# Side-chain chemistry at the interface of a minibinder and a cytochrome c

The site on this Aquificota cytochrome c posed a problem of mixed chemistry. Nonpolar methionine, leucine and proline lay beside charged side chains, across helices and a connecting loop. A 66-residue minibinder had to cover the former without stranding the latter away from water. Every structure and outcome here was computed, with no measured affinity behind it.

Target sequence: MRKVFLLMVFTFLWAHAEEELTFRQVMQVVNSATLRMLEGFLMNNDELIIRGAQEIAHHPMPKGGPLAYIDPSKREEFAKAMPTFERQVHDSAEEVLRLIKEKRRDEAYEKFNYMVKGCMGCHSLFRDYGKR

Starting binder: MLSEEKKKRMKDAFYAFLEGNTDGIDEDIVDDYKDLVELISERGSDDPELQYLLEAMTAMMNYYFQ

Predicted starting complex, target first:
């Protein structure tokens, strides 16, 4: 009983409070989730779309916060721009979840594309992700 | 109306959050955020500082309330 309880608590905590990840590892998680969503759209598999969108909307914060991974000369610009891109990505992922549950896959795909544009926008401005 | 003190507290909390420090996210900051959301949703705002604070605080709260 105690070992089963510890395993359940550990797996539950793992699902809700990820261990600290580097910025590169966070981006790998997000990239994998994005590809899983695309696979779900291509295969008409709503479960893959939902799981990928949930993972994007609730991805963990990188160890020490995102600023540590941004060129010092660009940190003020990042702080000003980050909320716009983060909300574009997060809110689009949440809309995908809603639209898929309502069986509106074509509209969900449009939101998925808008989500990806948020990712690309941030990358275009702050390309040094994963330095170190 | 949001006081300059409340706006400063929210901005300071967000910058600390960007450095990985969430200790500044307390009941006062959550209450300040709710006041900001209510103000903007009821009256709208073309004040760039309030719009930035809304977006920044919302992004931060999305992590906190996952």
């Amino acid at each position: 009983m105690r070992k089963v309880f510890l395993l359940m608590v550990f797996t539950f905590l793992w699902a809700h409070a990820e261990e600290e990840l580097t910025f590169r590892q966070v981006m790998q998680v997000v990239n994998s989730a994005t590809l899983r969503m695309l696979e779900g759209f291509l295969m008409n598999n709503d479960e893959l779309i939902i799981r990928g969108a949930q993972e994007i909307a609730h991805h963990p914060m990188p160890k020490g916060g995102p600023l540590a991974y941004i060129d010092p000369s660009k940190r003020e610009e990042f702080a000003k721009a980050m909320p716009t891109f983060e909300r574009q990505v997060h809110d689009s992922a949440e809309e995908v979840l809603r639209l898929i549950k309502e069986k509106r896959r074509d509209e969900a795909y449009e939101k998925f594309n808008y989500m990806v544009k948020g990712c690309m926008g941030c990358h275009s401005l702050f390309r040094d992700y994963g330095k170190r | 109306m949001l006081s300059e003190e409340k706006k400063k507290r929210m901005k300071d909390a967000f910058y600390a959050f960007l450095e990985g420090n969430t200790d500044g996210i307390d009941e006062d900051i959550v209450d300040d955020y709710k006041d900001l959301v209510e103000l903007i949703s009821e009256r709208g705002s073309d004040d760039p500082e309030l719009q930035y604070l809304l977006e920044a605080m919302t992004a931060m709260m999305n992590y906190y309330f996952q």

The binder initially met the target mainly through helices 1 and 3. Each candidate was made from, and compared with, the running best. All mutations refer to the binder.

## The end of helix 1 and the flanks of helix 3

E19Q+G20S+Y52V greatly weakened predicted affinity, and no reliable pose emerged. Binder Tyr52 had hydrogen-bonded to the backbone of target Ala79 and rested against Lys80, whereas Glu19 and Gly20 only grazed the target. Valine lacks tyrosine's reach and hydroxyl, a plausible but unisolated cause.

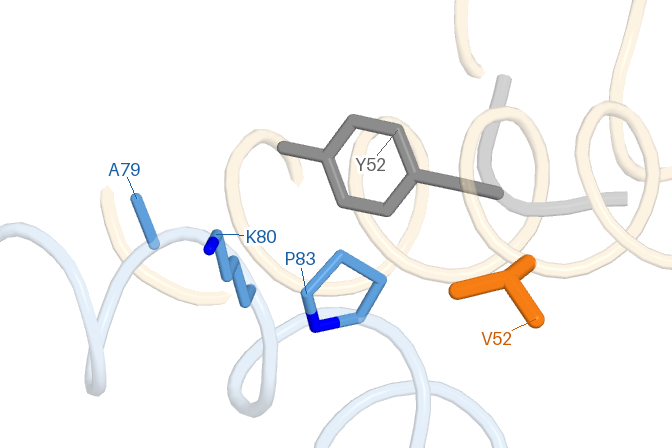
Y52V laid onto the earlier pose near target Ala79, Lys80 and Pro83, with the old side chain gray, the new orange and target residues blue. Each close-up shows one of several predicted models, with close polar atoms joined by dashes; only those that persist from model to model count as bonds in the text.

E19D+G20D+A56K pushed predicted binding sharply downward, leaving the pose uncertain. Binder Gly20 had lain in a loop beside target Gly64 and Gly65, and Ala56 against target Pro83. Larger, charged residues may have crowded either spot.

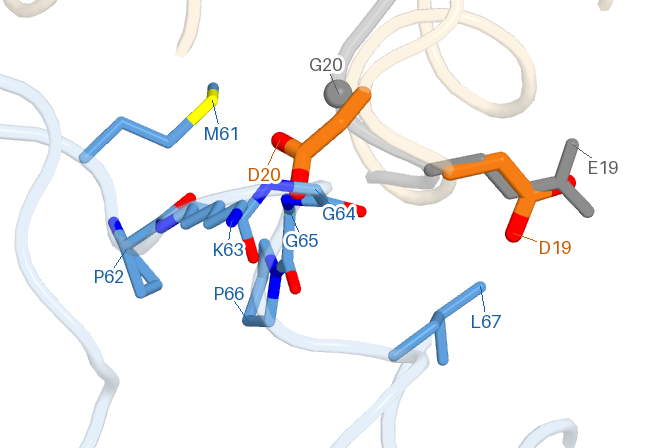
E19D+G20D laid onto the earlier pose beside target residues Met61 to Leu67.

The outcome of F17L+L18I+E19V was a much less stable modelled complex, with no dependable geometry. Binder Phe17 had touched target Met61, while Leu18 contacted Leu67, Ala79 and Met82 and shared a backbone hydrogen bond with Leu67. All the replacements were hydrophobic, suggesting that hydrophobicity alone was insufficient.

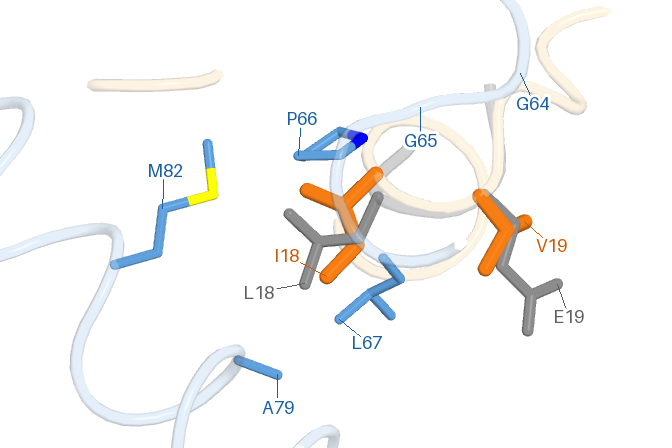
L18I+E19V near target Gly64 to Leu67, Ala79 and Met82.

Adding E19Q+Y52H made predicted binding weaker, and the binder could not be placed with confidence. Histidine kept a ring at binder position 52, but perhaps one too short to reach target Ala79 as tyrosine had.

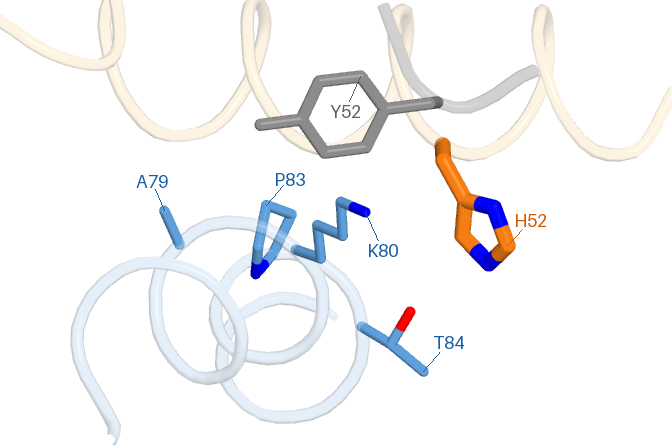
Y52H near target Ala79, Lys80, Pro83 and Thr84.

In silico, N62A+Q66K lowered affinity and gave no trustworthy pose. Binder Asn62 had lain against target His90, and terminal Gln66 against His58. Shortening one amide side chain and replacing the other with a cation may have disturbed this edge.

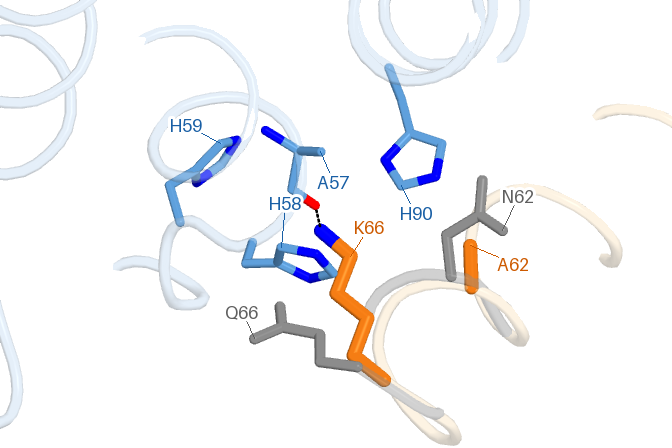
N62A+Q66K near target Ala57, His58, His59 and His90.

## The methionine patch and its neighbours

F17W+Y64H improved predicted affinity and became the running best. Binder Phe17 had contacted target Met61, and Trp17 reached Met82 as well. A broad indole suits flexible, polarizable methionine side chains. Binder position 64 made no lasting contact before or after, so tryptophan was the likelier contributor, although it was never tested alone.

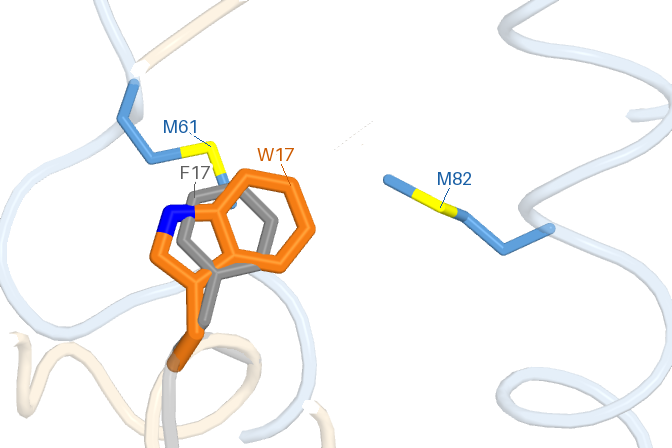
F17W beside target Met61 and Met82.

L18I+A59D+Y63K drove predicted binding far down, without a credible pose. In the running best, binder Tyr63 hydrogen-bonded to target His59 and Glu86 and covered Met61, a combination lysine could hardly reproduce. Aspartate replaced an alanine that touched acidic Glu86, inviting repulsion, while isoleucine reshaped the side chain facing Leu67.

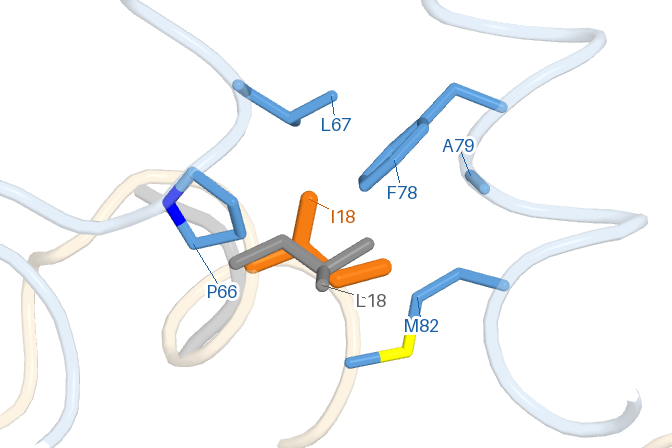
L18I laid onto the earlier pose among target Pro66, Leu67, Phe78, Ala79 and Met82.

G20S+Y52F+A59E strongly destabilized the modelled complex, whose arrangement became uncertain. Binder Gly20 had by then formed a backbone hydrogen bond with target Gly64, possibly in a conformation serine adopts less easily. Phenylalanine lacked the hydroxyl for bonding to Ala79, and glutamate again put an acid at the position facing Glu86.

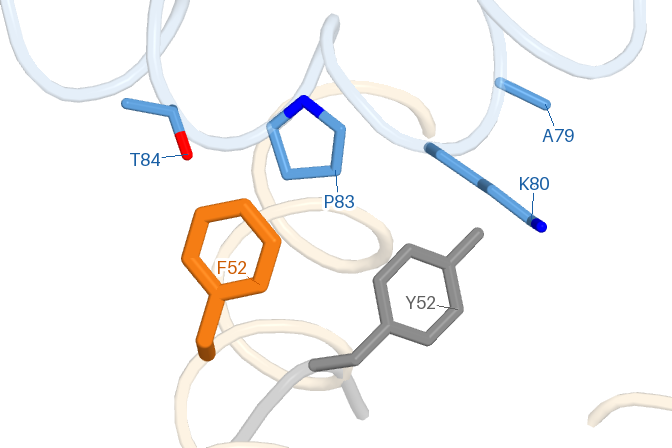
Y52F laid onto the earlier pose near target Ala79, Lys80, Pro83 and Thr84.

Adding Y15K+E19N made little difference to predicted binding and was not carried forward. Binder Lys15 lost tyrosine's hydrogen bond to target Glu76 and its packing there and on Ala79, while Asn19 still touched Leu67. Elsewhere, binder Glu55 gained a hydrogen bond to target Thr84, but Ala59 and Asn62 lost contact with Glu86 and His90 respectively. Tyr15 therefore appeared replaceable in this setting.

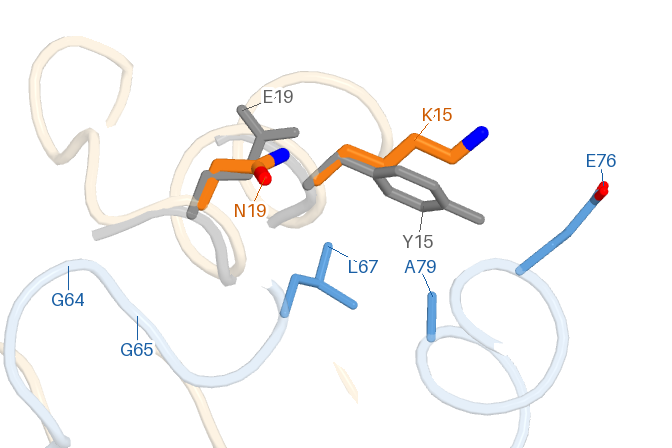
Y15K+E19N near target Gly64, Gly65, Leu67, Glu76 and Ala79.

In silico, Y15F+L18T+A59V lowered affinity greatly and yielded no settled pose. Phenylalanine removed the hydroxyl facing target Glu76, and valine enlarged the residue facing Glu86. Since losing Tyr15 had been tolerated, threonine was a stronger suspect, being small and polar where leucine had covered target Pro66, Leu67, Ala79 and Met82.

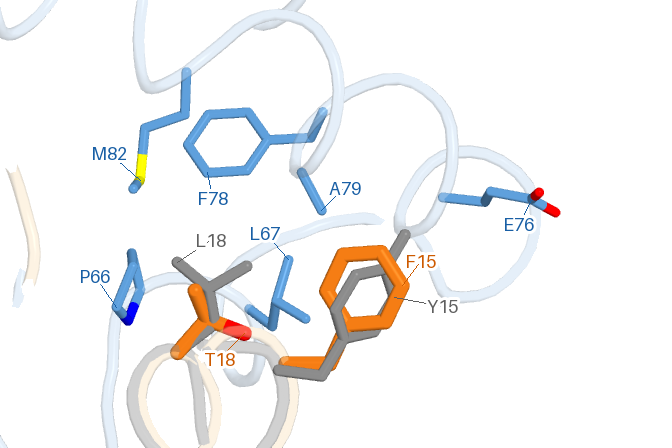
Y15F+L18T near target Pro66, Leu67, Glu76, Phe78, Ala79 and Met82.

## The face of helix 3

S45A+A56S+A59V raised predicted affinity and became the running best. Binder Ala59 had touched only target Glu86, whereas Val59 contacted Met82, Pro83, Glu86 and Arg87. Ser56 stayed against Pro83, and loop position 45 remained without steady contact. Valine plausibly filled spare room without adding charge, and its presence in the preceding candidate showed how a combined result can conceal a compatible mutation.

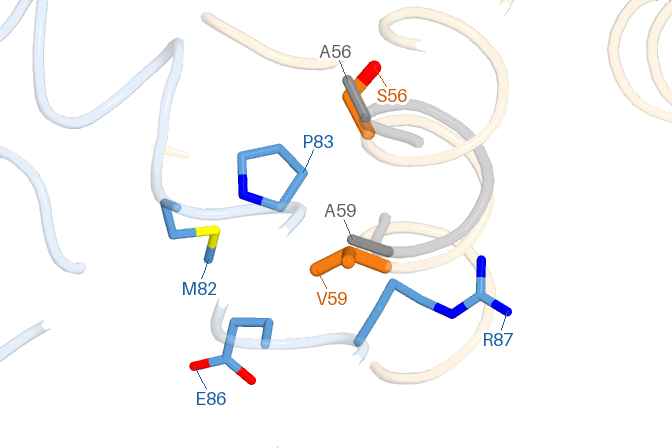
A56S+A59V beside target Met82, Pro83, Glu86 and Arg87.

Y15N+S56F+Y63R sent predicted binding steeply downward, with no convincing placement. Binder Tyr15 gave up its ring beside target Glu76, and phenylalanine may have been too bulky against Pro83. Arginine could in principle pair with Glu86, but would poorly imitate the Tyr63 ring lying over target His59, Pro60 and Met61.

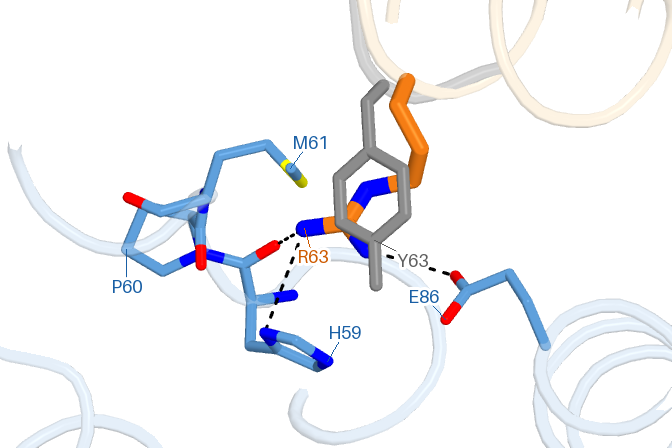
Y63R near target His59, Pro60, Met61 and Glu86.

The outcome of Y52W+S56A+M61L was a more stable modelled complex, which became the running best. Binder Trp52 kept tyrosine's hydrogen bond to the target Ala79 backbone and its packing on Lys80, and also bonded to the Lys80 backbone. A large ring bearing a hydrogen-bond donor seemed to suit this spot, though its contribution was not isolated. Restored Ala56 still touched Pro83, and binder position 61 had no persistent contact with either residue in place.

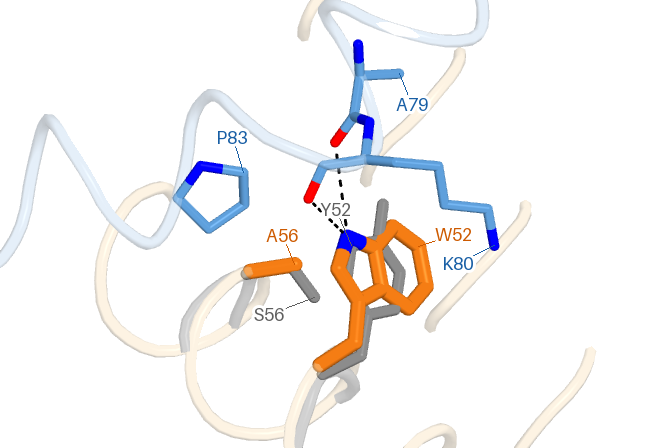
Y52W+S56A beside target Ala79, Lys80 and Pro83.

Adding F14K+Y15H+Y63H made predicted binding much weaker and left the pose unresolved. Lysine put a charge where binder Phe14 had covered target Pro83. The histidines shortened the rings that had reached Glu76 and His59 respectively, so any of these changes could have contributed.

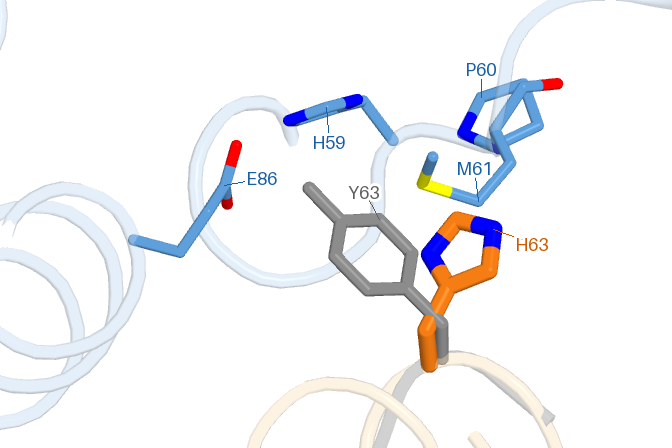
Y63H laid onto the earlier pose near target His59, Pro60, Met61 and Glu86.

## The rim of the interface

In silico, E19N+W52K+T58L lowered affinity sharply. Binder Asn19 and Leu58 kept their contacts with target Leu67 and Arg87 respectively, but Lys52 lost tryptophan's packing and hydrogen bonds, and binder Tyr15 parted from Glu76. E19N had appeared in a neutral candidate, so suspicion fell chiefly on W52K, which replaced a ring with a cation near target Lys80.

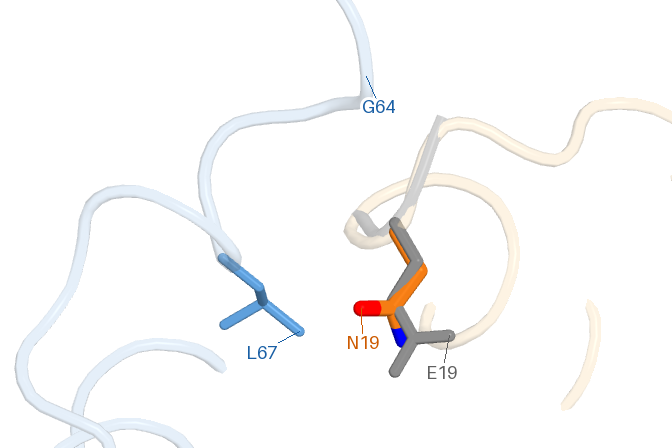
E19N near target Gly64 and Leu67.

Q51L+M57L+N62D left predicted affinity about as it was and was not retained. Binder positions 51 and 57 had no steady target contact before or after, and Asp62 lost only a marginal touch with target His90. Little of the interface had changed, consistent with the result.

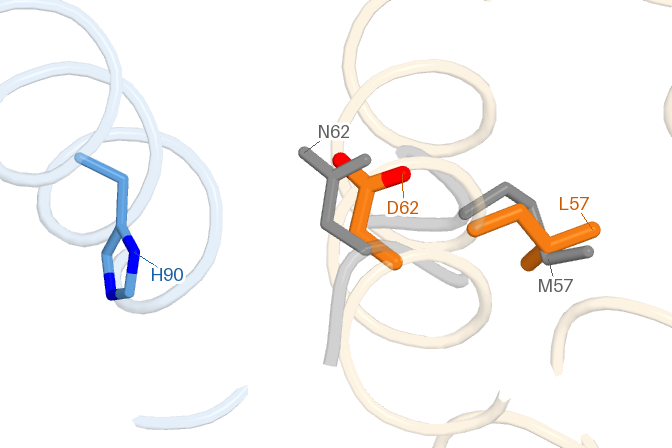
M57L+N62D with target His90.

## What the target wants from a binder

The best design overall was the candidate made by Y52W+S56A+M61L, which differed from the start by F17W+S45A+Y52W+A59V+M61L+Y64H. It was predicted to bind far better, with a confidently modelled interface.

Final binder: MLSEEKKKRMKDAFYAWLEGNTDGIDEDIVDDYKDLVELISERGADDPELQWLLEAMTVMLNYHFQ

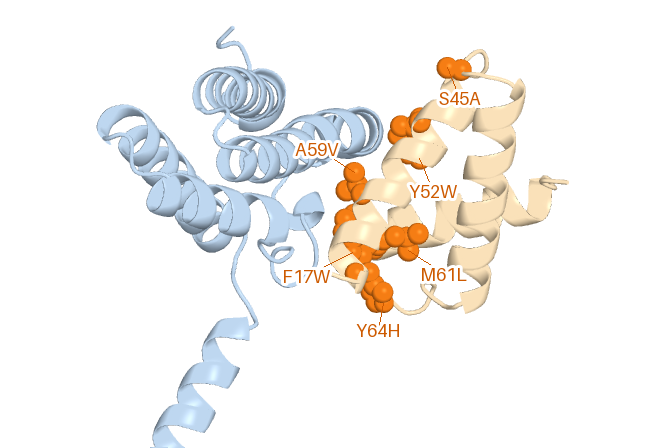
The final complex, with the target pale blue, the binder pale orange and side chains that differ from the start as orange spheres.

The predictions favored a nonpolar centre on binder helix 1: Trp17 across target Met61 and Met82, Leu18 against Leu67 and its neighbours, and Phe14 on Pro83. Binder Gly20 supplied a close backbone approach to target Gly64.

On binder helix 3, they favored large aromatic hydrogen-bond donors, with Trp52 at the backbone of target Ala79 and Lys80, and Tyr63 between His59 and Glu86. Between these, position 56 suited a small residue against Pro83, and position 59 a compact hydrophobe such as valine. Binder positions 15, 19 and 62 appeared more forgiving.

The predictions disfavored candidates with β-branched residues at binder position 18, replacements for Gly20, bulk at 56, acids at 59, or loss of the large donor rings at 52 and 63. Because mutations always came in combination, each of these preferences remained an inference.